# Mutating a nanobody against Sigma-70 region 2

The target is Sigma-70 region 2, from Eubacteriales.

Target sequence: MEDILSVPQTYTEYELEEITPIINKWLLTLSKKEQALFILRYWQGESVKSIAKQWNTSSNKLSGKLFRLRNNLKQALEKEGIFL

Starting nanobody, numbered sequentially along the chain: QVQLVESGGGSVQAGGSLRLSCAASGTISFLLLVGWFRQAPGKEREGVAALDLFKDKTYYADSVKGRFTVSLDNAKNTVYLQMNSLKPEDTALYYCAAALWGGRNRLRESYYVYWGQGTQVTVSA

A model of the two together, with the target as the first chain:
Amino acid sequence: MEDILSVPQTYTEYELEEITPIINKWLLTLSKKEQALFILRYWQGESVKSIAKQWNTSSNKLSGKLFRLRNNLKQALEKEGIFL
Amino acid sequence: QVQLVESGGGSVQAGGSLRLSCAASGTISFLLLVGWFRQAPGKEREGVAALDLFKDKTYYADSVKGRFTVSLDNAKNTVYLQMNSLKPEDTALYYCAAALWGGRNRLRESYYVYWGQGTQVTVSA
Repeated sequence: MEDILSVPQTYTEYELEEITPIINKWLLTLSKKEQALFILRYWQGESVKSIAKQWNTSSNKLSGKLFRLRNNLKQALEKEGIFL
Repeated sequence: QVQLVESGGGSVQAGGSLRLSCAASGTISFLLLVGWFRQAPGKEREGVAALDLFKDKTYYADSVKGRFTVSLDNAKNTVYLQMNSLKPEDTALYYCAAALWGGRNRLRESYYVYWGQGTQVTVSA
């Protein structure tokens, strides 16, 4: 899970092709703030500390939200038959 | 929510030009890809062109390279598709679409989760 989110080019093309549509549809199910957090962290590569400073909140709080989001995404992938 | 509204479709003779517009509104700050797709009657929808907003790079189907150009007007939140040297084979319903997350094939329809209503382009022989 973490490896696919952090370094998309680490995985084969067919793995990315299968997962990318699921991530896009899954992102639609999130609130605006959850979408922003996930994209900033995992697509744009901002550190949790940087996002926390920008949003005037704690790193621990954001880490907790990210943990729940990753588990939620893992479940969405498993519903599609993808086990990471 | 993101809303995409296409305009600029119409009828033109072969060799002519048209410019399609895709106006984007809503929570557009995190859009990664904006793409143009087309569907001719009885055919599957196919990717035509895409703009990667993060890398500021463009991608084209082989059938339109050199004839079509995708561009962005940031001030108007509008993506354009300039279509030159049009052929009857370009006749189709053209859709604007957007994605939040990308892979290697930016013209793959299944990446795109926001879609416009489509605008008709008809090219007469």

All structures and binding outcomes here are computed by a model, and none is measured.

## Design 1: Arg108 to Glu

Mutating Arg108 to Glu in the binder's CDR3 loop gives a predicted loss. The arginine lies against target Glu17 and forms a salt bridge with it, whereas the mutant cannot be placed reliably on the target. Repulsion between two acidic side chains is a likely cause. The starting design remains the parent sequence.

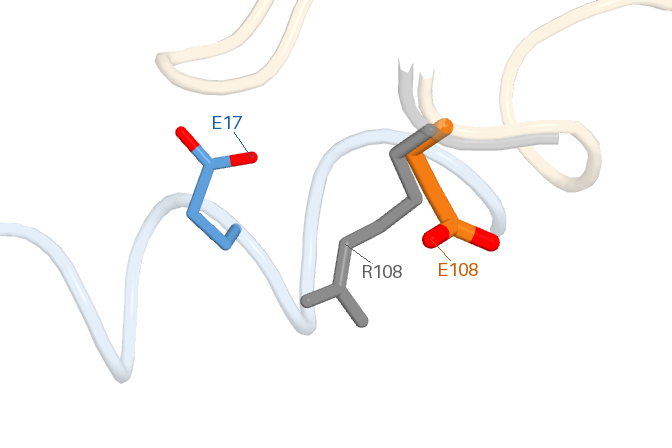
Arg108 to Glu beside target Glu17, with the old side chain in gray, the new one in orange and the target residue in blue. Only one of the repeated predictions is pictured each time, with dashes for its possible hydrogen bonds; a bond that most other predictions lack is treated as absent in the text.

## Design 2: Leu32 to Arg, Ser110 to Arg, Tyr111 to Trp

With Leu32 to Arg, Ser110 to Arg and Tyr111 to Trp, the nanobody is predicted to bind worse. In the parent sequence, Leu32 in CDR1 touches target Trp43, Ser110 touches target Pro21, and Tyr111 hydrogen-bonds to target Glu17. The mutant's placement is uncertain. Arginines may suit those nonpolar partners poorly, but no single mutation can be blamed.

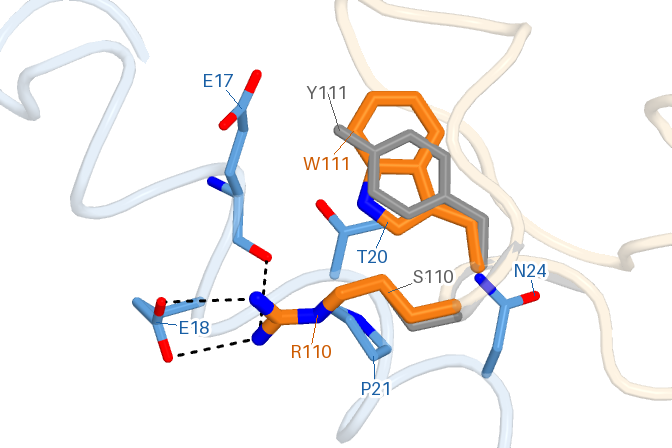
Tyr111 to Trp and Ser110 to Arg near target Glu17, Thr20, Pro21 and Asn24.

## Design 3: Phe30 to Asn, Ala99 to Gly

Combining Phe30 to Asn with Ala99 to Gly makes binding less likely, by the model. Phe30 in CDR1 covers target Ala36, Ile39 and Leu40, while Ala99 in CDR3 only grazes target Asn24. No dependable complex emerges for the mutant. A polar amide probably covers that hydrophobic patch poorly, and glycine may loosen CDR3.

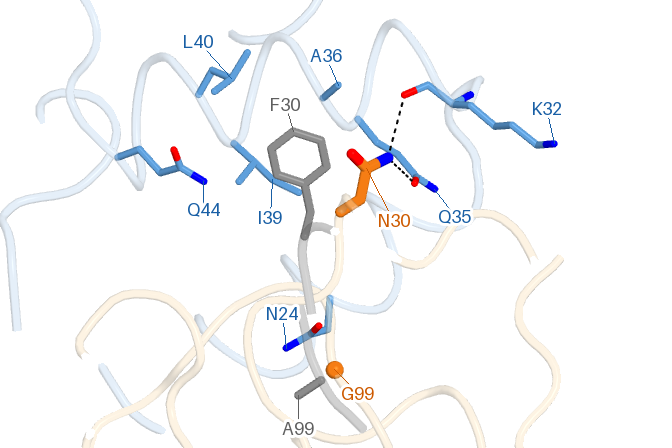
Phe30 to Asn and Ala99 to Gly with target Asn24, Ala36, Ile39 and Leu40.

## Design 4: Tyr111 to His

Tyr111 to His is expected to give a weaker binder. This CDR3 tyrosine hydrogen-bonds to target Glu17, rests on target Thr20 and Pro21, and bonds through its backbone to target Asn24. The shorter histidine may reach its partners less easily in this version of the loop, though the mutant's position is too uncertain to tell.

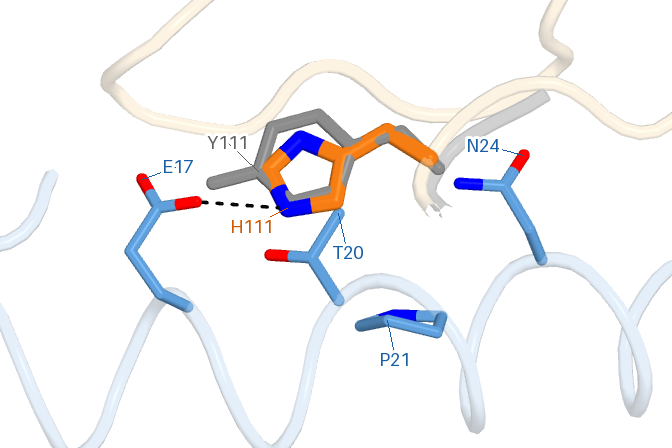
Tyr111 to His among target Glu17, Thr20, Pro21 and Asn24.

## Design 5: Phe30 to Leu, Leu100 to Phe

Phe30 to Leu and Leu100 to Phe bring a predicted gain, and this design becomes the parent sequence. In CDR3, the Leu100 side chain meets only target Leu27, while Phe100 also reaches Leu28, Gln35 and Ile39 and keeps the backbone hydrogen bond to target Asn24. Leu30 stays on target Ala36 and Ile39, trading Leu40 for Gln35.

Elsewhere, binder Phe54 picks up target Gln44, and binder Trp101 leaves target Leu27. The wider coverage by Phe100 plausibly helps, but the two mutations are not tested separately.

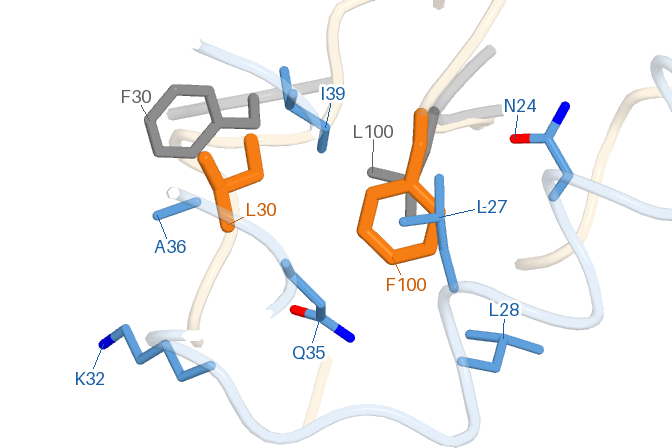
Leu100 to Phe and Phe30 to Leu with target Leu27, Leu28, Gln35, Ala36 and Ile39.

## Design 6: Asp52 to Ser, Arg108 to His

The design carrying Asp52 to Ser and Arg108 to His is predicted to bind worse. Position 52 in CDR2 makes no lasting target contact with either residue. Arg108 holds target Glu17 through a salt bridge and a hydrogen bond to its backbone, whereas the shorter, mostly neutral histidine hardly reaches it. Binder Trp101 also loses target Phe38. The missing charge pair is the likeliest explanation.

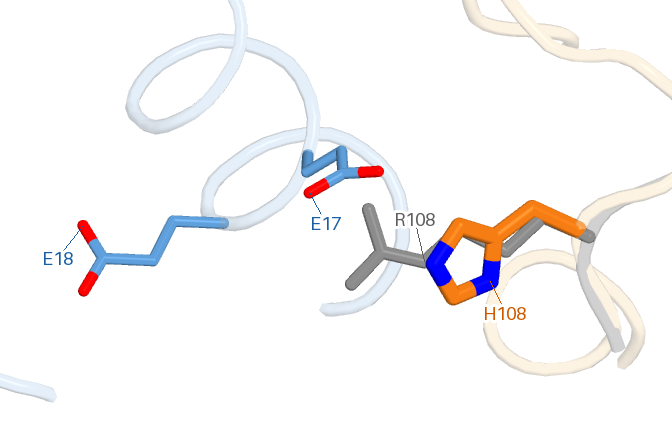
Arg108 to His beside target Glu17 and Glu18.

## Design 7: Gly102 to Asp, Tyr111 to Glu

Gly102 to Asp with Tyr111 to Glu produces a large predicted loss. Gly102 in CDR3 lightly brushes target Thr20 and Trp43, and Tyr111 bonds to target Glu17. The model finds no convincing arrangement for the mutant. Removing a ring while adding negative charge near that glutamate probably harms both packing and electrostatics.

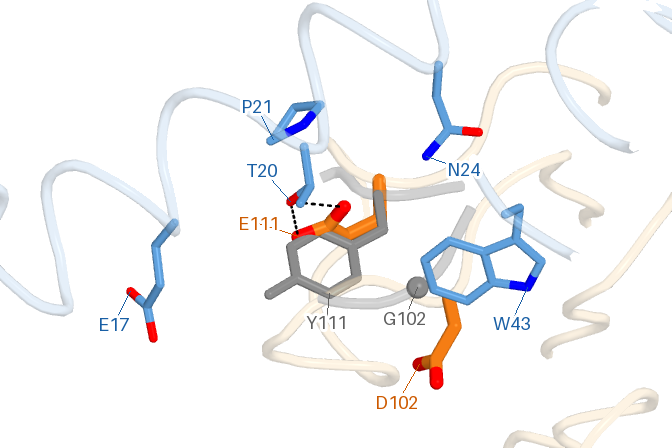
Tyr111 to Glu and Gly102 to Asp near target Glu17, Thr20, Pro21 and Trp43.

## Design 8: Trp101 to Leu

Trp101 to Leu in CDR3 is expected to make a stronger binder and is carried forward. The tryptophan contacts target Ile4, Leu5, Ile23, Phe38, Tyr42 and Trp43. Leucine settles against just Leu27 and Trp43 of the target, preserving the backbone hydrogen bond to Asn24. A smaller side chain may fit with less strain, but the contacts alone do not explain the gain.

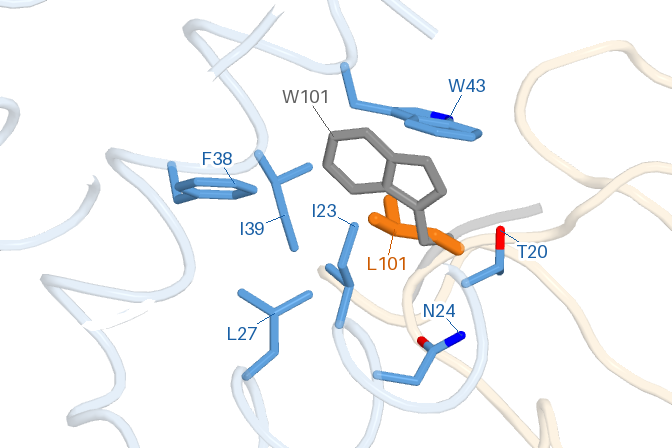
Trp101 to Leu among target Ile23, Asn24, Leu27, Phe38 and Trp43.

## Design 9: Lys57 to Arg

Lys57 to Arg leaves predicted binding about the same, so the parent sequence stands. Neither residue at this CDR2 position engages the target consistently. Exchanging one positive side chain for another away from the interface presumably disturbs little.

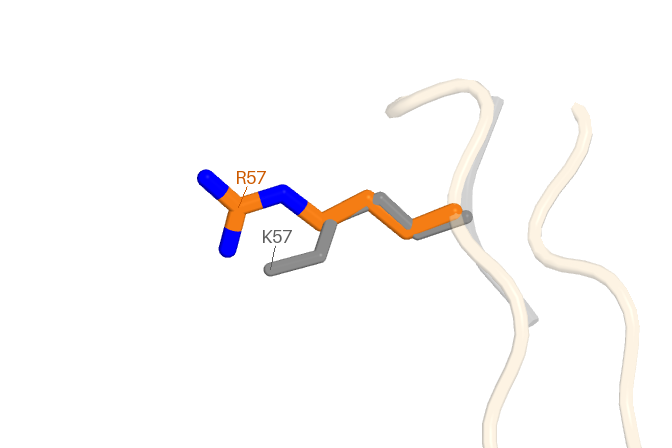
Lys57 to Arg, with no target residue near enough to draw.

## Design 10: Ser110 to Ala

Ser110 to Ala makes essentially no difference to predicted binding and is not kept. Both small CDR3 residues sit against target Pro21, which suggests that the serine hydroxyl is dispensable. Binder Leu32 loses its contact with target Trp43 at no evident cost.

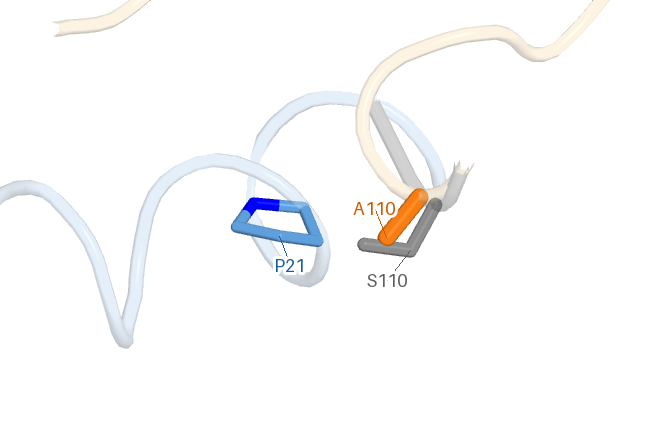
Ser110 to Ala beside target Pro21.

## Design 11: Ala99 to Asn, Asn105 to Pro

After Ala99 to Asn and Asn105 to Pro, the nanobody is far less likely to bind, by the model. The original CDR3 residues make only glancing contact, Ala99 with target Asn24 and Asn105 with target Glu17, and the mutant has no reliable placement. Such faint contacts do not account for the loss. Crowding at 99 or proline's restricted backbone at 105 may distort the loop.

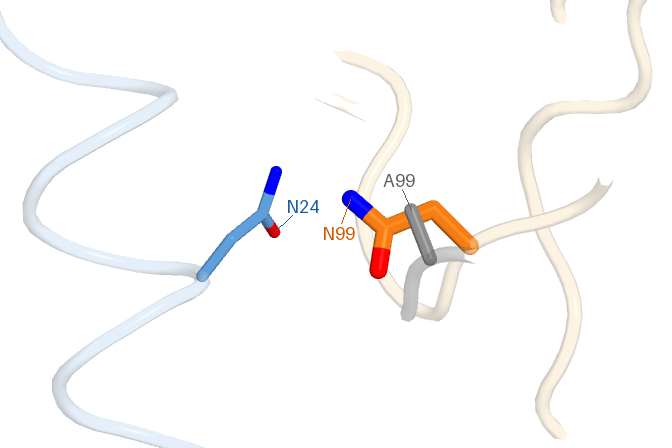
Ala99 to Asn beside target Asn24.

## Design 12: Phe100 to Leu, Leu101 to Phe

Phe100 to Leu and Leu101 to Phe swap two neighbors, and the result is predicted to bind far worse. Leu100 retains target Leu27 but gives up Leu28, Gln35 and Ile39. Phe101 keeps target Trp43 and exchanges Leu27 for Ile23 and Phe38. Both backbones still bond to target Asn24, so side-chain placement seems responsible, in keeping with designs 5 and 8.

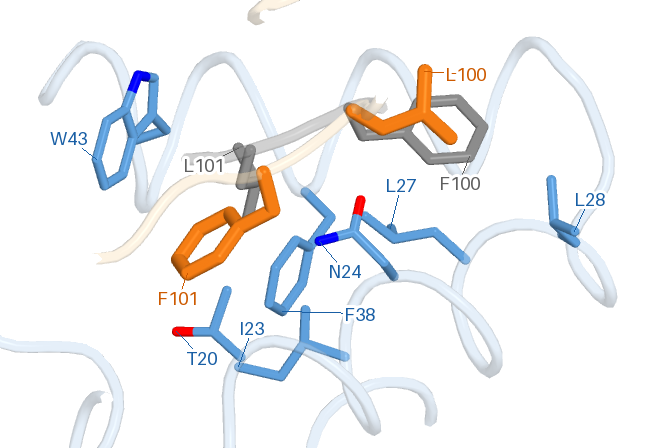
Leu101 to Phe and Phe100 to Leu with target Ile23, Asn24, Leu27, Phe38 and Trp43.

## Design 13: Phe54 to Leu, Phe100 to Gly

For Phe54 to Leu with Phe100 to Gly, the predicted loss is large. Phe54 in CDR2 leans on target Trp43 and Gln44, and Phe100 spans target Asn24, Leu27, Leu28, Gln35 and Ile39. The mutant yields no trustworthy complex. Glycine probably leaves that mostly hydrophobic surface uncovered, although the change at 54 may contribute.

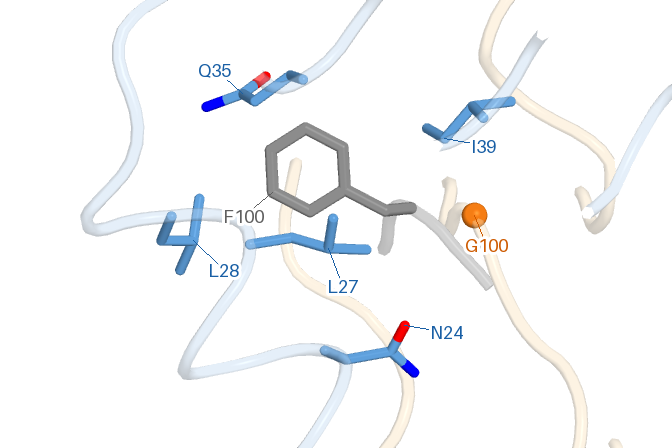
Phe100 to Gly with target Asn24, Leu27, Leu28, Gln35 and Ile39.

## Design 14: Leu30 to Asp, Tyr111 to Gly

Leu30 to Asp and Tyr111 to Gly are expected to weaken the binder. Asp30 loses target Gln35 and puts a charge against the nonpolar Ala36 and Ile39. Gly111 keeps the backbone bond to target Asn24 but loses Glu17, Thr20 and Pro21, and binder Ser110 also leaves Pro21. Both the misplaced charge and the missing ring could matter.

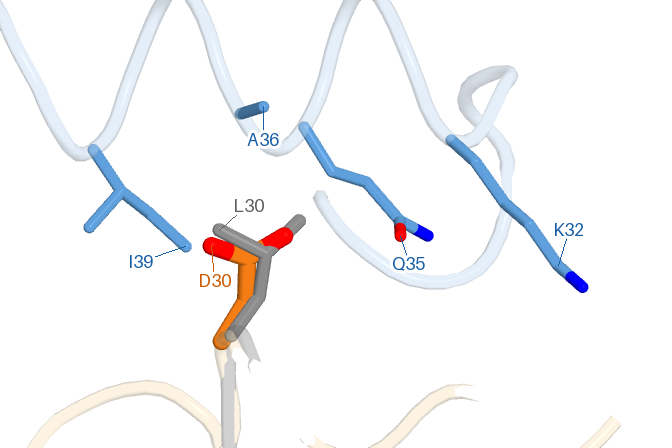
Leu30 to Asp near target Lys32, Gln35, Ala36 and Ile39.

## Design 15: Thr27 to Ile, Phe54 to Leu, Tyr111 to Trp

Together, Thr27 to Ile, Phe54 to Leu and Tyr111 to Trp make binding much less likely, by the model. Position 27 in CDR1 still touches target Lys32, but Leu54 loses target Gln44 and only skims Trp43. Trp111 lies on target Glu17, Thr20 and Pro21 without tyrosine's hydrogen bond to Glu17. Binder Leu101 gains target Ile23, while binder Ser110 loses target Pro21. The changes at 54 and 111 seem the likelier causes.

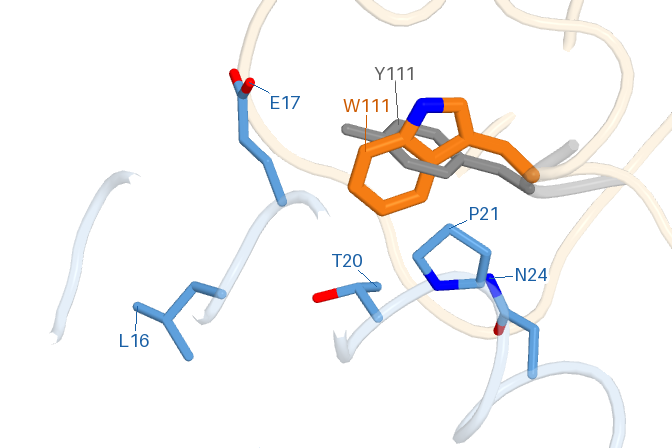
Tyr111 to Trp among target Glu17, Thr20, Pro21 and Asn24.

## Design 16: Thr27 to Ser, Gly102 to Pro, Tyr111 to His

With Thr27 to Ser, Gly102 to Pro and Tyr111 to His, the design is predicted to bind better and becomes the parent sequence. Ser27 adds a hydrogen bond to target Lys32. Pro102 rests against target Trp43, which glycine only brushes, and may stiffen the loop. His111 preserves tyrosine's contacts, including the bond to target Glu17. Binder Asn105 gains a backbone bond to that glutamate, while Phe100 loses its packing against target Asn24.

His111 alone gives a predicted loss in design 4, so its effect appears to depend on the surrounding sequence. No one mutation can be credited here.

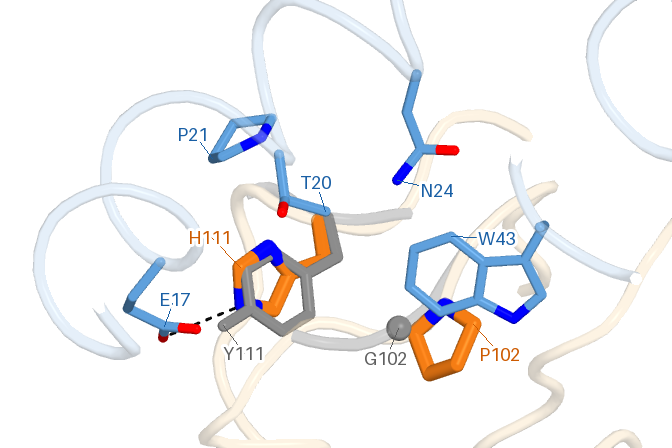
Tyr111 to His and Gly102 to Pro with target Glu17, Thr20, Pro21 and Trp43.

## Design 17: Pro102 to Tyr, Arg108 to Asn

Pro102 to Tyr plus Arg108 to Asn is expected to give a much weaker binder. Tyr102 still meets target Trp43, while Asn108 replaces the salt bridge to target Glu17 with a hydrogen bond. Binder His111 gains packing against Glu17, but Leu30 loses target Ile39 and Phe54 loses target Trp43. Removing the positive charge, proline's rigidity or both may unsettle the wider interface.

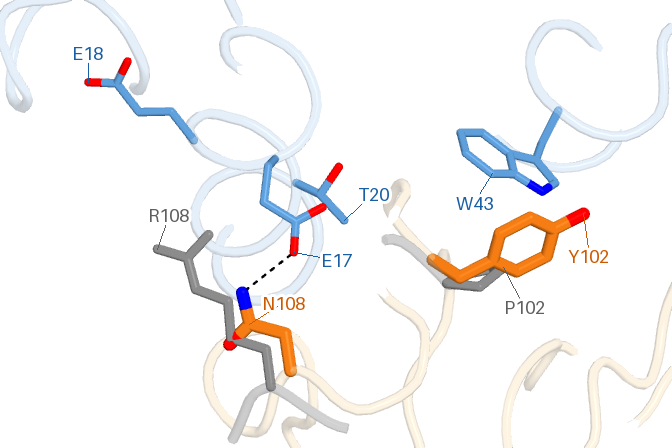
Pro102 to Tyr and Arg108 to Asn near target Glu17, Glu18, Thr20 and Trp43.

## Design 18: Ser27 to Thr, Ser110 to Ala

With Ser27 to Thr and Ser110 to Ala, predicted binding is roughly unchanged, and neither is adopted. Thr27 touches target Lys32 without the hydrogen bond, and Ala110 stays on target Pro21. Binder Arg104 gains target Tyr14, Arg108 bonds to the backbone of target Glu17, and Leu30 loses target Ile39. Either the Lys32 bond matters little or these shifts offset its loss.

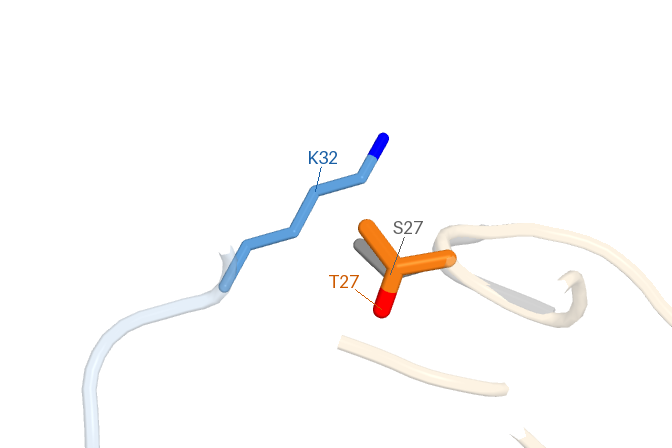
Ser27 to Thr beside target Lys32.

## The resulting nanobody

Design 16 is the best overall: QVQLVESGGGSVQAGGSLRLSCAASGSISLLLLVGWFRQAPGKEREGVAALDLFKDKTYYADSVKGRFTVSLDNAKNTVYLQMNSLKPEDTALYYCAAAFLPGRNRLRESHYVYWGQGTQVTVSA

It carries Thr27 to Ser, Phe30 to Leu, Leu100 to Phe, Trp101 to Leu, Gly102 to Pro and Tyr111 to His. Its interface is modelled with confidence, and it is predicted to bind far better than the starting nanobody.

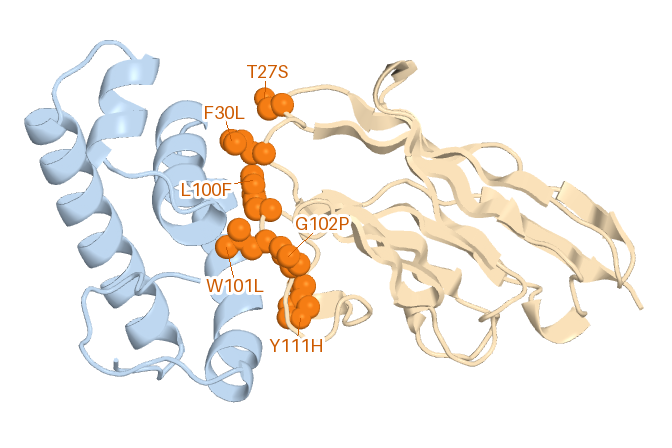
The whole final complex, with the target in pale blue, the binder in pale orange and the side chains that differ from the start as orange spheres.

## What this target wants from a binder

The predictions favor a hydrophobic center with carefully placed bulk. Binder Phe100 covers target Leu27, Leu28, Gln35 and Ile39, with Leu30 nearby on target Ala36 and Ile39. Around target Trp43, they favor leucine over an aromatic residue at binder position 101, accompanied by Leu32, Phe54 and Pro102, although those three are only varied alongside other mutations.

The binder backbone at 100, 101 and 111 hydrogen-bonds to target Asn24. Facing target Glu17, the predictions favor positively charged Arg108 and a hydrogen-bonding ring at 111, either tyrosine or, in the final sequence context, histidine. Binder positions 27, 57 and 110 tolerate the conservative changes tried.

The predictions argue against acidic residues near target Glu17, polar or charged residues on the hydrophobic patches, a smaller side chain at 100, and removing the ring at 111. Both designs that replace Ala99 also fare worse, though neither isolates that mutation.